# Changing a minibinder against a Gemmataceae TIGR03066 family protein

The target is a TIGR03066 family protein from Gemmataceae: MKRFAAVVIALAVVGIARAEEKANPTGTWKWTTEFGGKKRETTLKLKLEGDKLTGSMPGRQNTETKIENGTFKNGEVSFTVTREFQGNKVTSKYTAKITGDTMKGTIETERDGKTQKRDFEAKRATD

The starting minibinder is: SNFSDWSPEELYDAALILVQQAARRMRRMGMSPDEARAAIQAYYKDEEDEDLRAAVAEVLNEEFN

Predicted complex (target, then binder):
């Protein structure tokens, strides 16, 4: 009984560990947002140093916004981007799974006291 | 506007909030949904930031159509 349970647990653990070992968040990531019939590219730069995830989002005017609260666990990145406008803070939370050269997840932005989610799918840029 | 250094993804976030705030104000003024959409659209027609203008137009289409 214990040997059977140990085999099942070991297979699950190996599967999780292998997915995490293959996932590498470090790099430049790009995705497209389309509005007004025009595709616009957003860039995200990430770096994993040990268990610390840092990064930035280049803006349209040669500036970069640093990400905050970056984590990488079980193949998943999580971070926030905070902006101020009109006397308010706007925080967007990014959560995404990395599989090879693909980062797929959601962006959560608060609106009317409710969280609004949208999907995004980024590809690793070749440098 | 003060969004010139925002990424495209962040501009979409800004547009969501801007339209929400304007729509709330116009509903309090007694505007119908169609009147509010047209007023917001007219207000942003002269926005110099083409990307912000396009993002607002996209959000208006999502919210009112």
């Amino acid at each position: 009984m214990k040997r059977f349970a140990a085999v099942v647990i070991a297979l699950a653990v190996v599967g999780i560990a292998r997915a995490e070992e293959k996932a590498n968040p470090t790099g430049t990531w790009k995705w497209t947002t389309e509005f007004g019939g025009k595709k616009r590219e957003t860039t995200l730069k990430l770096k994993l140093e040990g268990d610390k995830l840092t990064g930035s989002m280049p803006g349209r005017q040669n500036t970069e916004t640093k990400i905050e609260n970056g984590t990488f666990k079980n193949g998943e990145v999580s971070f926030t981007v905070t902006r101020e406008f009109q006397g308010n803070k706007v925080t967007s939370k990014y959560t995404a799974k990395i599989t090879g050269d693909t980062m797929k997840g959601t962006i959560e932005t608060e609106r009317d006291g409710k969280t609004q989610k949208r999907d995004f799918e980024a590809k690793r840029a070749t440098d | 506007s003060n969004f010139s250094d925002w990424s495209p993804e962040e501009l979409y976030d800004a547009a969501l909030i801007l339209v929400q705030q304007a729509a709330r104000r116009m509903r309090r003024m007694g505007m119908s949904p169609d009147e509010a959409r047209a007023a917001i659209q007219a207000y942003y027609k002269d926005e110099e930031d083409e990307d912000l203008r396009a993002a607002v137009a996209e959000v208006l289409n999502e919210e009112f159509n």

Every structure and binding effect here is computed, not measured.

Step 1. We begin with Q20Y and E58I. The binder's Gln20, in helix 1, rests against the target's Arg111 and Asp112, and its Glu58, in helix 3, against target Phe35. The pair scores level with the starting design, which remains our baseline. The binder shifts, but both new side chains keep the old partners.

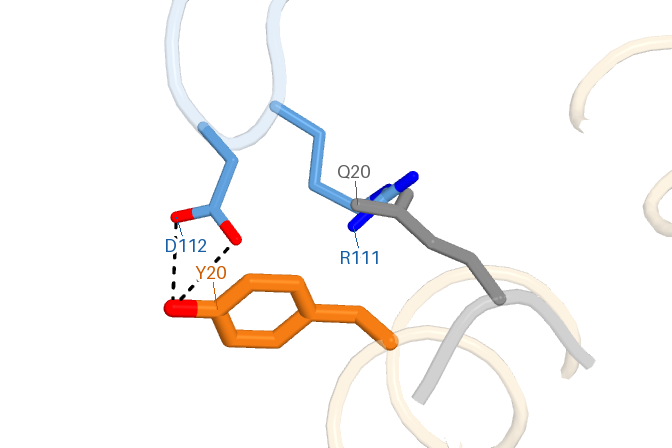
Q20Y beside target Arg111 and Asp112, with the old side chain gray, the new one orange and target residues blue. Dashes in these pictures mark polar contacts in a single prediction; the text follows the consensus of the predictions, so the two can differ.

Step 2. Next come F3G, P8M and L16Y. Phe3, in the binder's opening loop, touches target Arg60 and Phe85. In helix 1, Pro8 meets target Arg40 and Glu41, and Leu16 meets target Gln116. The modelled interface deteriorates, so we drop all three. The binder moves, Gly3 has no lasting contact, Met8 lies against target Thr33, Phe35 and Arg40, and Tyr16 meets Arg111. Lost loop contacts or extra bulk could be responsible.

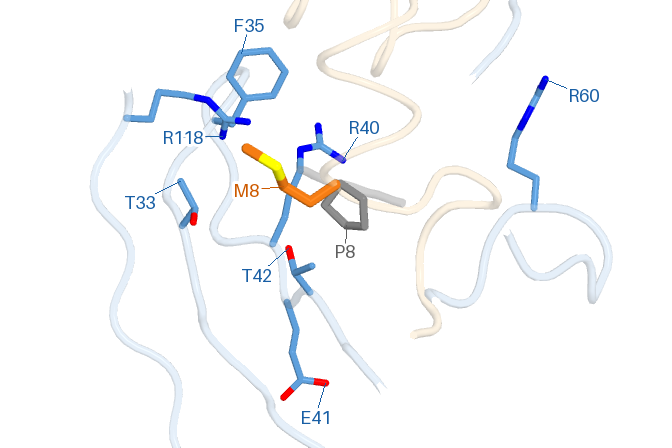
P8M with target residues including Thr33, Phe35 and Arg40.

Step 3. A55N replaces a helix 3 alanine that sits against target Phe35. This is expected to hurt, and Ala55 stays. The binder repositions, with Asn55 hydrogen-bonding to target Gln116 and Lys117. Those bonds apparently cannot make up for leaving a nonpolar contact with the ring.

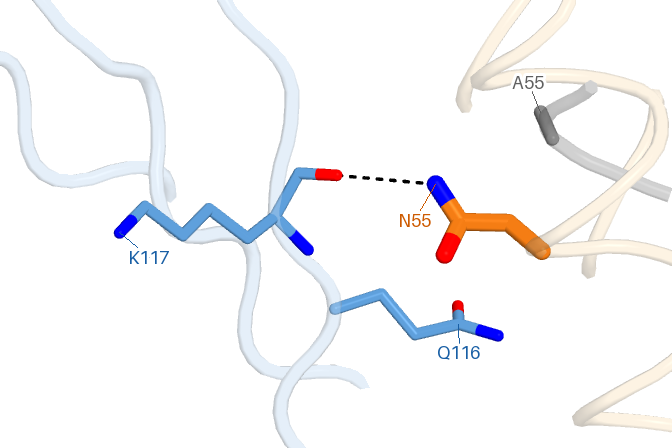
A55N near target Gln116 and Lys117, with the old binder laid onto the new pose.

Step 4. A54G removes the neighboring alanine's methyl group, which also touches target Phe35. The design scores above the baseline and replaces it. Gly54 only grazes target Phe35 and Gly36, while the binder's Asp5 and Trp6 gain contact with target Arg60. Glycine usually destabilizes a helix, but here it may let the binder settle more comfortably against the target.

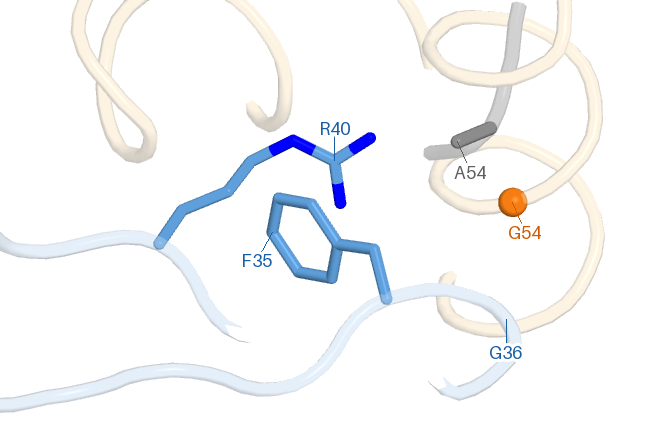
A54G with target Phe35, Gly36 and Arg40.

Step 5. Now we try F3Y and E58Y. The binder's Phe3 has by now no stable partner, and Glu58 still touches target Phe35. The modelled interface improves, and we carry both forward. Tyr3 hydrogen-bonds through its backbone to target Arg40, and Tyr58 lies against target Phe35 and Arg118. An aromatic ring plausibly suits both a phenyl group and arginine's flat, charged end, though neither change is tested alone.

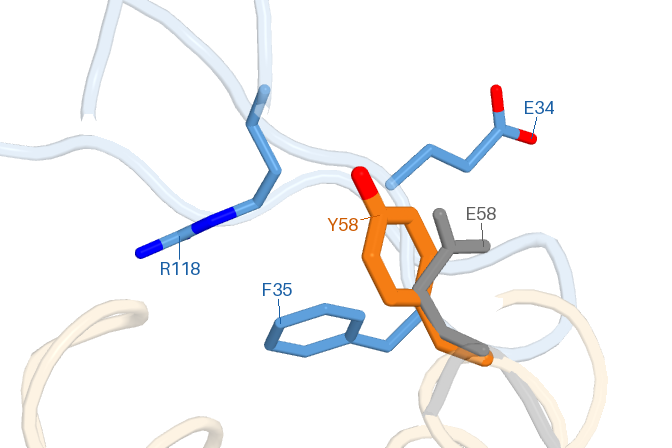
E58Y with target Glu34, Phe35 and Arg118.

Step 6. P8F and L11T both alter helix 1. Pro8 now nestles among target Thr33, Phe35 and Arg40 through Thr42, and Leu11 touches target Phe35 and Arg40. The result scores far below the baseline and is discarded. Phe8 loses Glu41 and Thr42, Thr11 loses Arg40, and the binder's Glu9 loses its hydrogen bond to Thr42. A large ring may fit poorly here, and polar threonine may be a poor substitute for leucine.

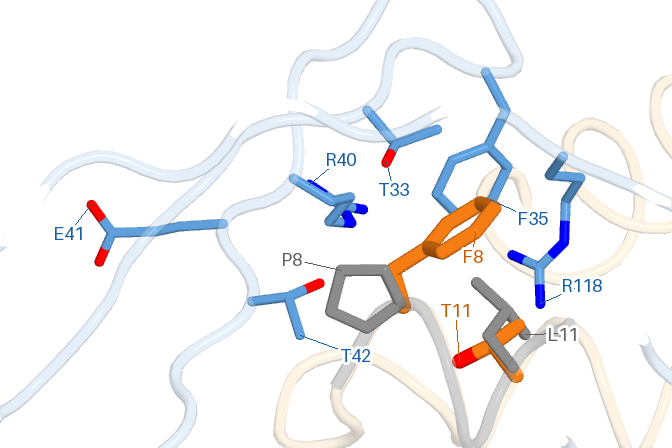
P8F and L11T with target residues including Phe35, Arg40 and Thr42.

Step 7. We combine Q20N, Y58F and E63S. Gln20 hydrogen-bonds to target Arg111, and Tyr58 contacts target Phe35 and Arg118. Glu63, in the binder's closing loop, forms a salt bridge with target Lys114 and a hydrogen bond with Gln116. Little difference is expected, so the baseline stands. Asn20 still touches Arg111, Ser63 only brushes Gln116, and Phe58 keeps its partners and adds Thr33. The tyrosine hydroxyl and the lost polar bonds seem dispensable.

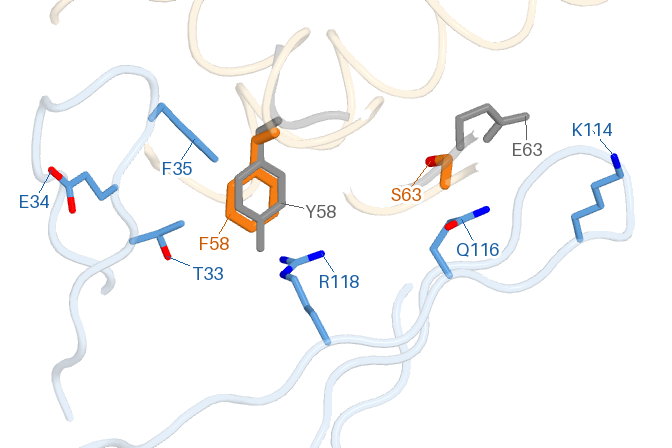
Y58F and E63S with target residues including Phe35, Lys114, Gln116 and Arg118.

Step 8. Here the changes are L11V, Q21L and E63L. Leu11 leans on target Phe35 and Arg40, Gln21 hardly reaches target Asn88 and Arg111, and Glu63 bonds to target Lys114 and Gln116. The modelled interface holds steady, and we keep the baseline. Val11 loses regular contact, Leu21 stays peripheral, and Leu63 rests on Gln116. Tolerating valine suggests that lost reach at position 11 does not by itself explain step 6.

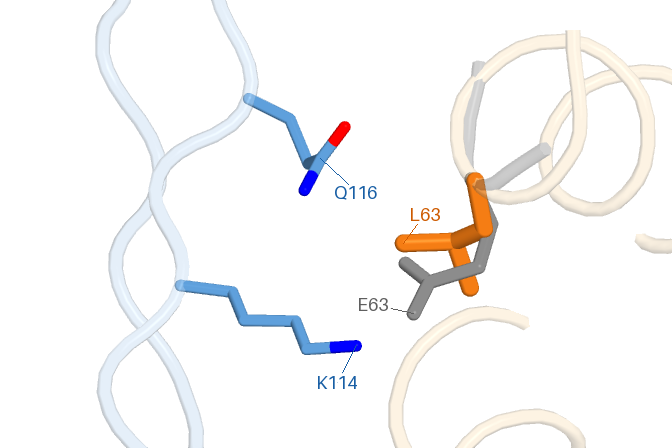
E63L with target Lys114 and Gln116.

Step 9. E62M replaces a helix 3 glutamate that touches target Gln116. It scores about even and is not adopted. Met62 contacts target Arg118 instead, apparently trading one modest contact for another.

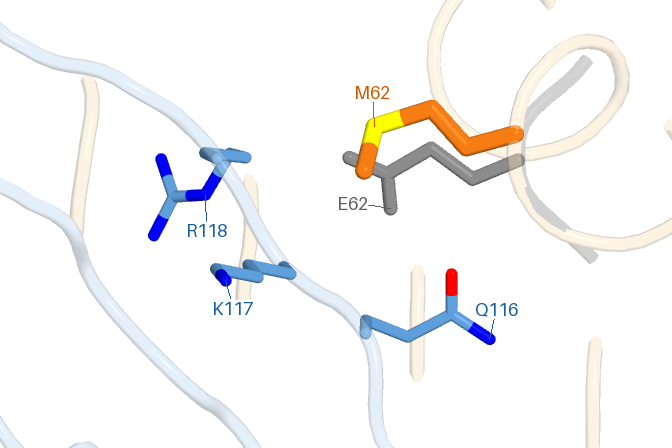
E62M with target Gln116, Lys117 and Arg118.

Step 10. E63K reverses the charge of the binder residue bonded to target Lys114 and Gln116. This is expected neither to help nor to hurt, and Glu63 stays. Lys63 scarcely reaches Gln116, and the salt bridge is gone. Such a bridge may be worth little on a flexible tail, where water can compete for the charges.

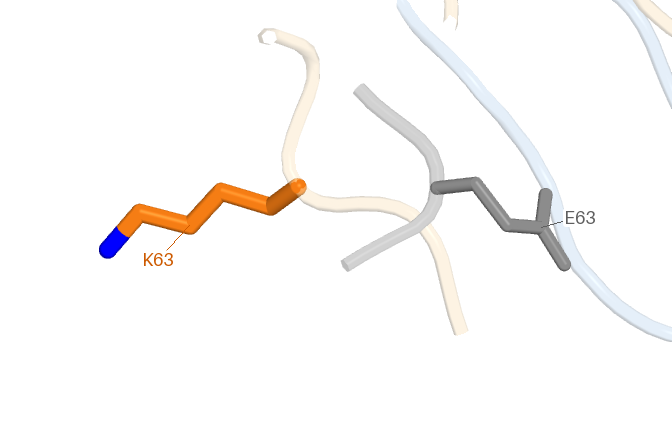
E63K, with the old binder laid onto the new pose and no target residue close enough to draw.

Step 11. E10A shortens a helix 1 glutamate that touches target Gly59 and makes both a salt bridge and a hydrogen bond with Arg60. The modelled interface deteriorates, so we retain Glu10. Ala10 touches the same residues but makes neither bond. Unlike the charge on the tail, this one appears to matter, perhaps because it grips both the side chain and the backbone of Arg60.

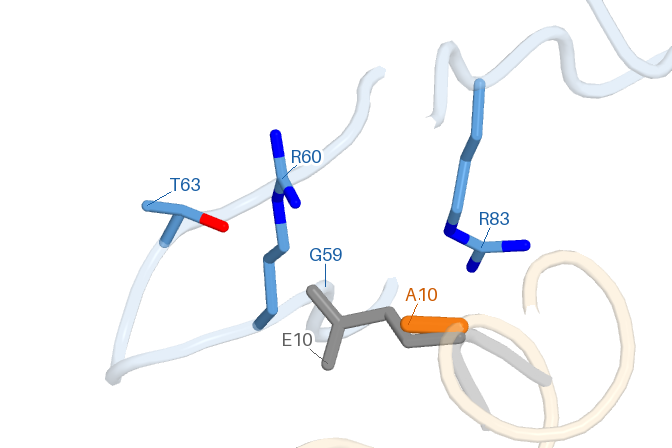
E10A with target Gly59, Arg60, Thr63 and Arg83.

Step 12. Next are S7H, P8G and I17V. Ser7, just before helix 1, skims target Pro58, and Pro8 occupies its site by target Phe35 and Arg40. Ile17, within helix 1, touches target Phe85, Asn88, Val90 and Arg111. The combination scores alongside the baseline, which stays. His7 hydrogen-bonds to the Pro58 backbone, Gly8 bonds to target Glu41 and Thr42, and Val17 keeps only Phe85 and Asn88. Gains and losses may cancel.

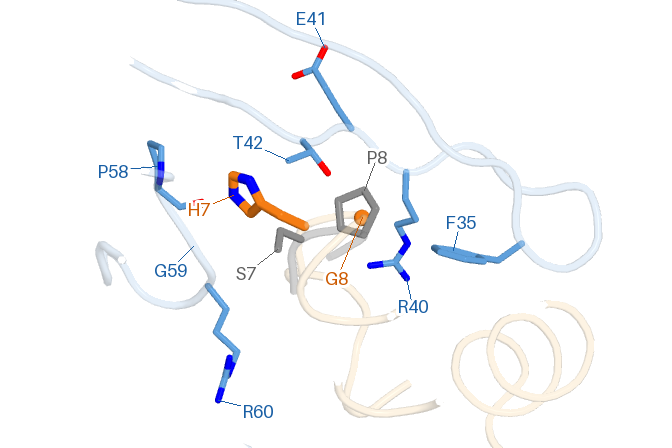
P8G and S7H with target residues including Glu41, Thr42 and Pro58.

Step 13. We try S4W, W6L and I17V. In the opening loop, Ser4 grazes target Arg40, while Trp6 bonds to it through the backbone and lies against target Arg60 and Phe85. Ile17 sits by target Phe85 and Val90. Together the changes are expected to hurt, and none is kept. Trp4 meets target Gln61, Leu6 moves its backbone bond to Arg60, and the binder's Tyr3 also lets go of Arg40. Since Val17 retains isoleucine's partners, the rearranged loop is the likelier cause.

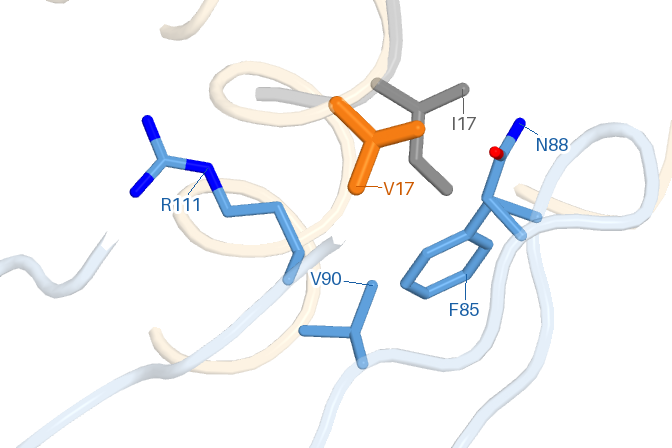
I17V with target Phe85, Asn88, Val90 and Arg111.

Step 14. Now consider L16F, E62M and E63Y. Leu16 makes only glancing contact with target Val90, Thr109 and Gln116. Glu62 touches Gln116, and Glu63 bonds to both Gln116 and Lys114. This design scores above the baseline and takes its place. Phe16 spreads across target Thr109, Arg111, Lys114 and Gln116, Tyr63 rests on Lys114 and bonds to it through the backbone, and Met62 is nearly out of contact. The rings probably cover those long side chains better. E62M alone made little difference earlier, but we cannot divide the credit.

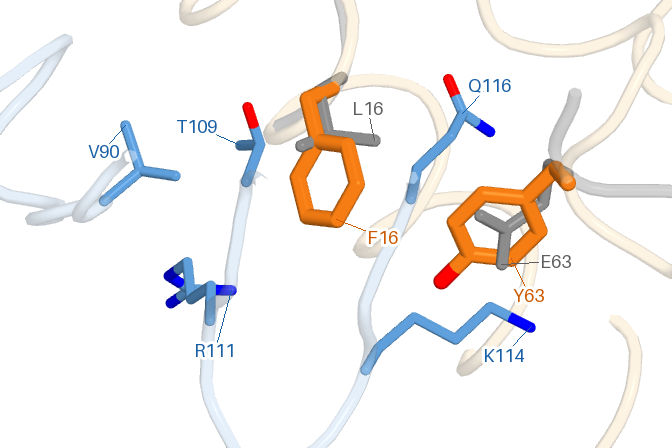
L16F and E63Y with target residues including Thr109, Arg111, Lys114 and Gln116.

Step 15. P8G, on its own, removes the binder's proline ring from target Phe35 and Arg40 through Thr42. The modelled interface is about as good as before, and Pro8 stays. Gly8 again hydrogen-bonds to Glu41 and Thr42, using an amide hydrogen that proline lacks. Backbone bonding seems to offset the lost packing.

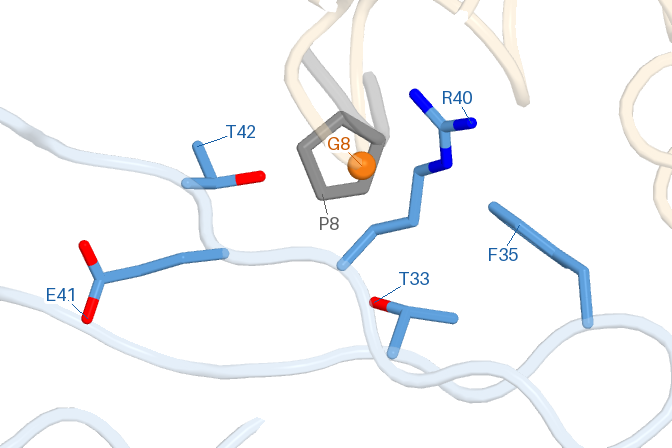
P8G with target residues including Arg40, Glu41 and Thr42.

Step 16. We make D13E, F16D and G54D. Asp13, in helix 1, forms a salt bridge with target Arg83 and touches Val90. Phe16 covers the target patch around Arg111, and Gly54 skims target Phe35 and Gly36. The design scores below the baseline and is set aside. Glu13 preserves its contacts, Asp16 gains a salt bridge to Arg111 but loses its other partners, and Asp54 presses against Phe35 and Gly36. Losing the ring, or placing a charge beside Phe35, may outweigh the new bridge.

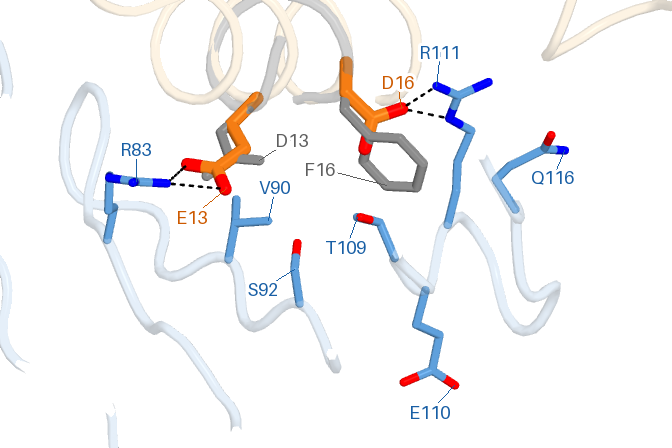
F16D and D13E with target residues including Arg83, Val90 and Arg111.

The best design is the one from step 14, carrying F3Y, L16F, A54G, E58Y, E62M and E63Y. It scores far above the start, with a confidently predicted interface: SNYSDWSPEELYDAAFILVQQAARRMRRMGMSPDEARAAIQAYYKDEEDEDLRGAVAYVLNMYFN

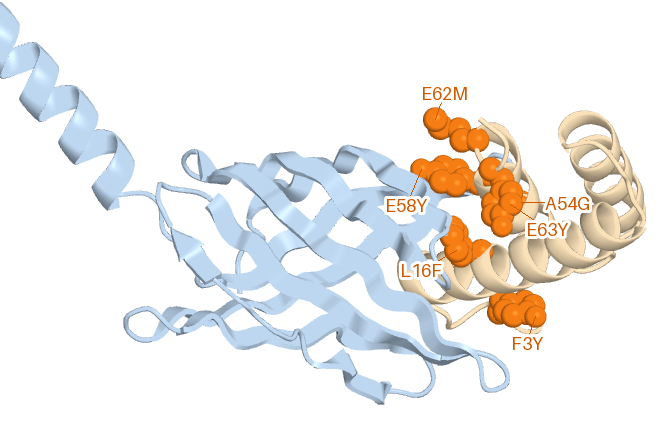
The final complex, with the target pale blue, the binder pale orange and side chains that differ from the start as orange spheres.

So what does this target want? The predictions favor a binder whose helix 1 pairs acids with the target's arginines: Glu10 with Arg60, Glu9 with Arg118 and Asp13 with Arg83. Only Glu10 is tested alone. They also favor nonpolar cover for target Phe85, supplied by the binder's Trp6, Ala14, Ile17 and Leu18, and an aromatic ring at binder position 16 beside target Thr109 and Arg111.

Around target Phe35, the favored binder has glycine at 54, alanine at 55, tyrosine or phenylalanine at 58, and proline or glycine at 8. Binder positions 62 and 63 look permissive.

The predictions argue against stripping the acid from binder position 10 or putting asparagine at 55. On weaker evidence from combined changes, they also discourage bulk at 8, threonine at 11, aspartate at 16 or 54, and removing the opening loop's aromatic rings.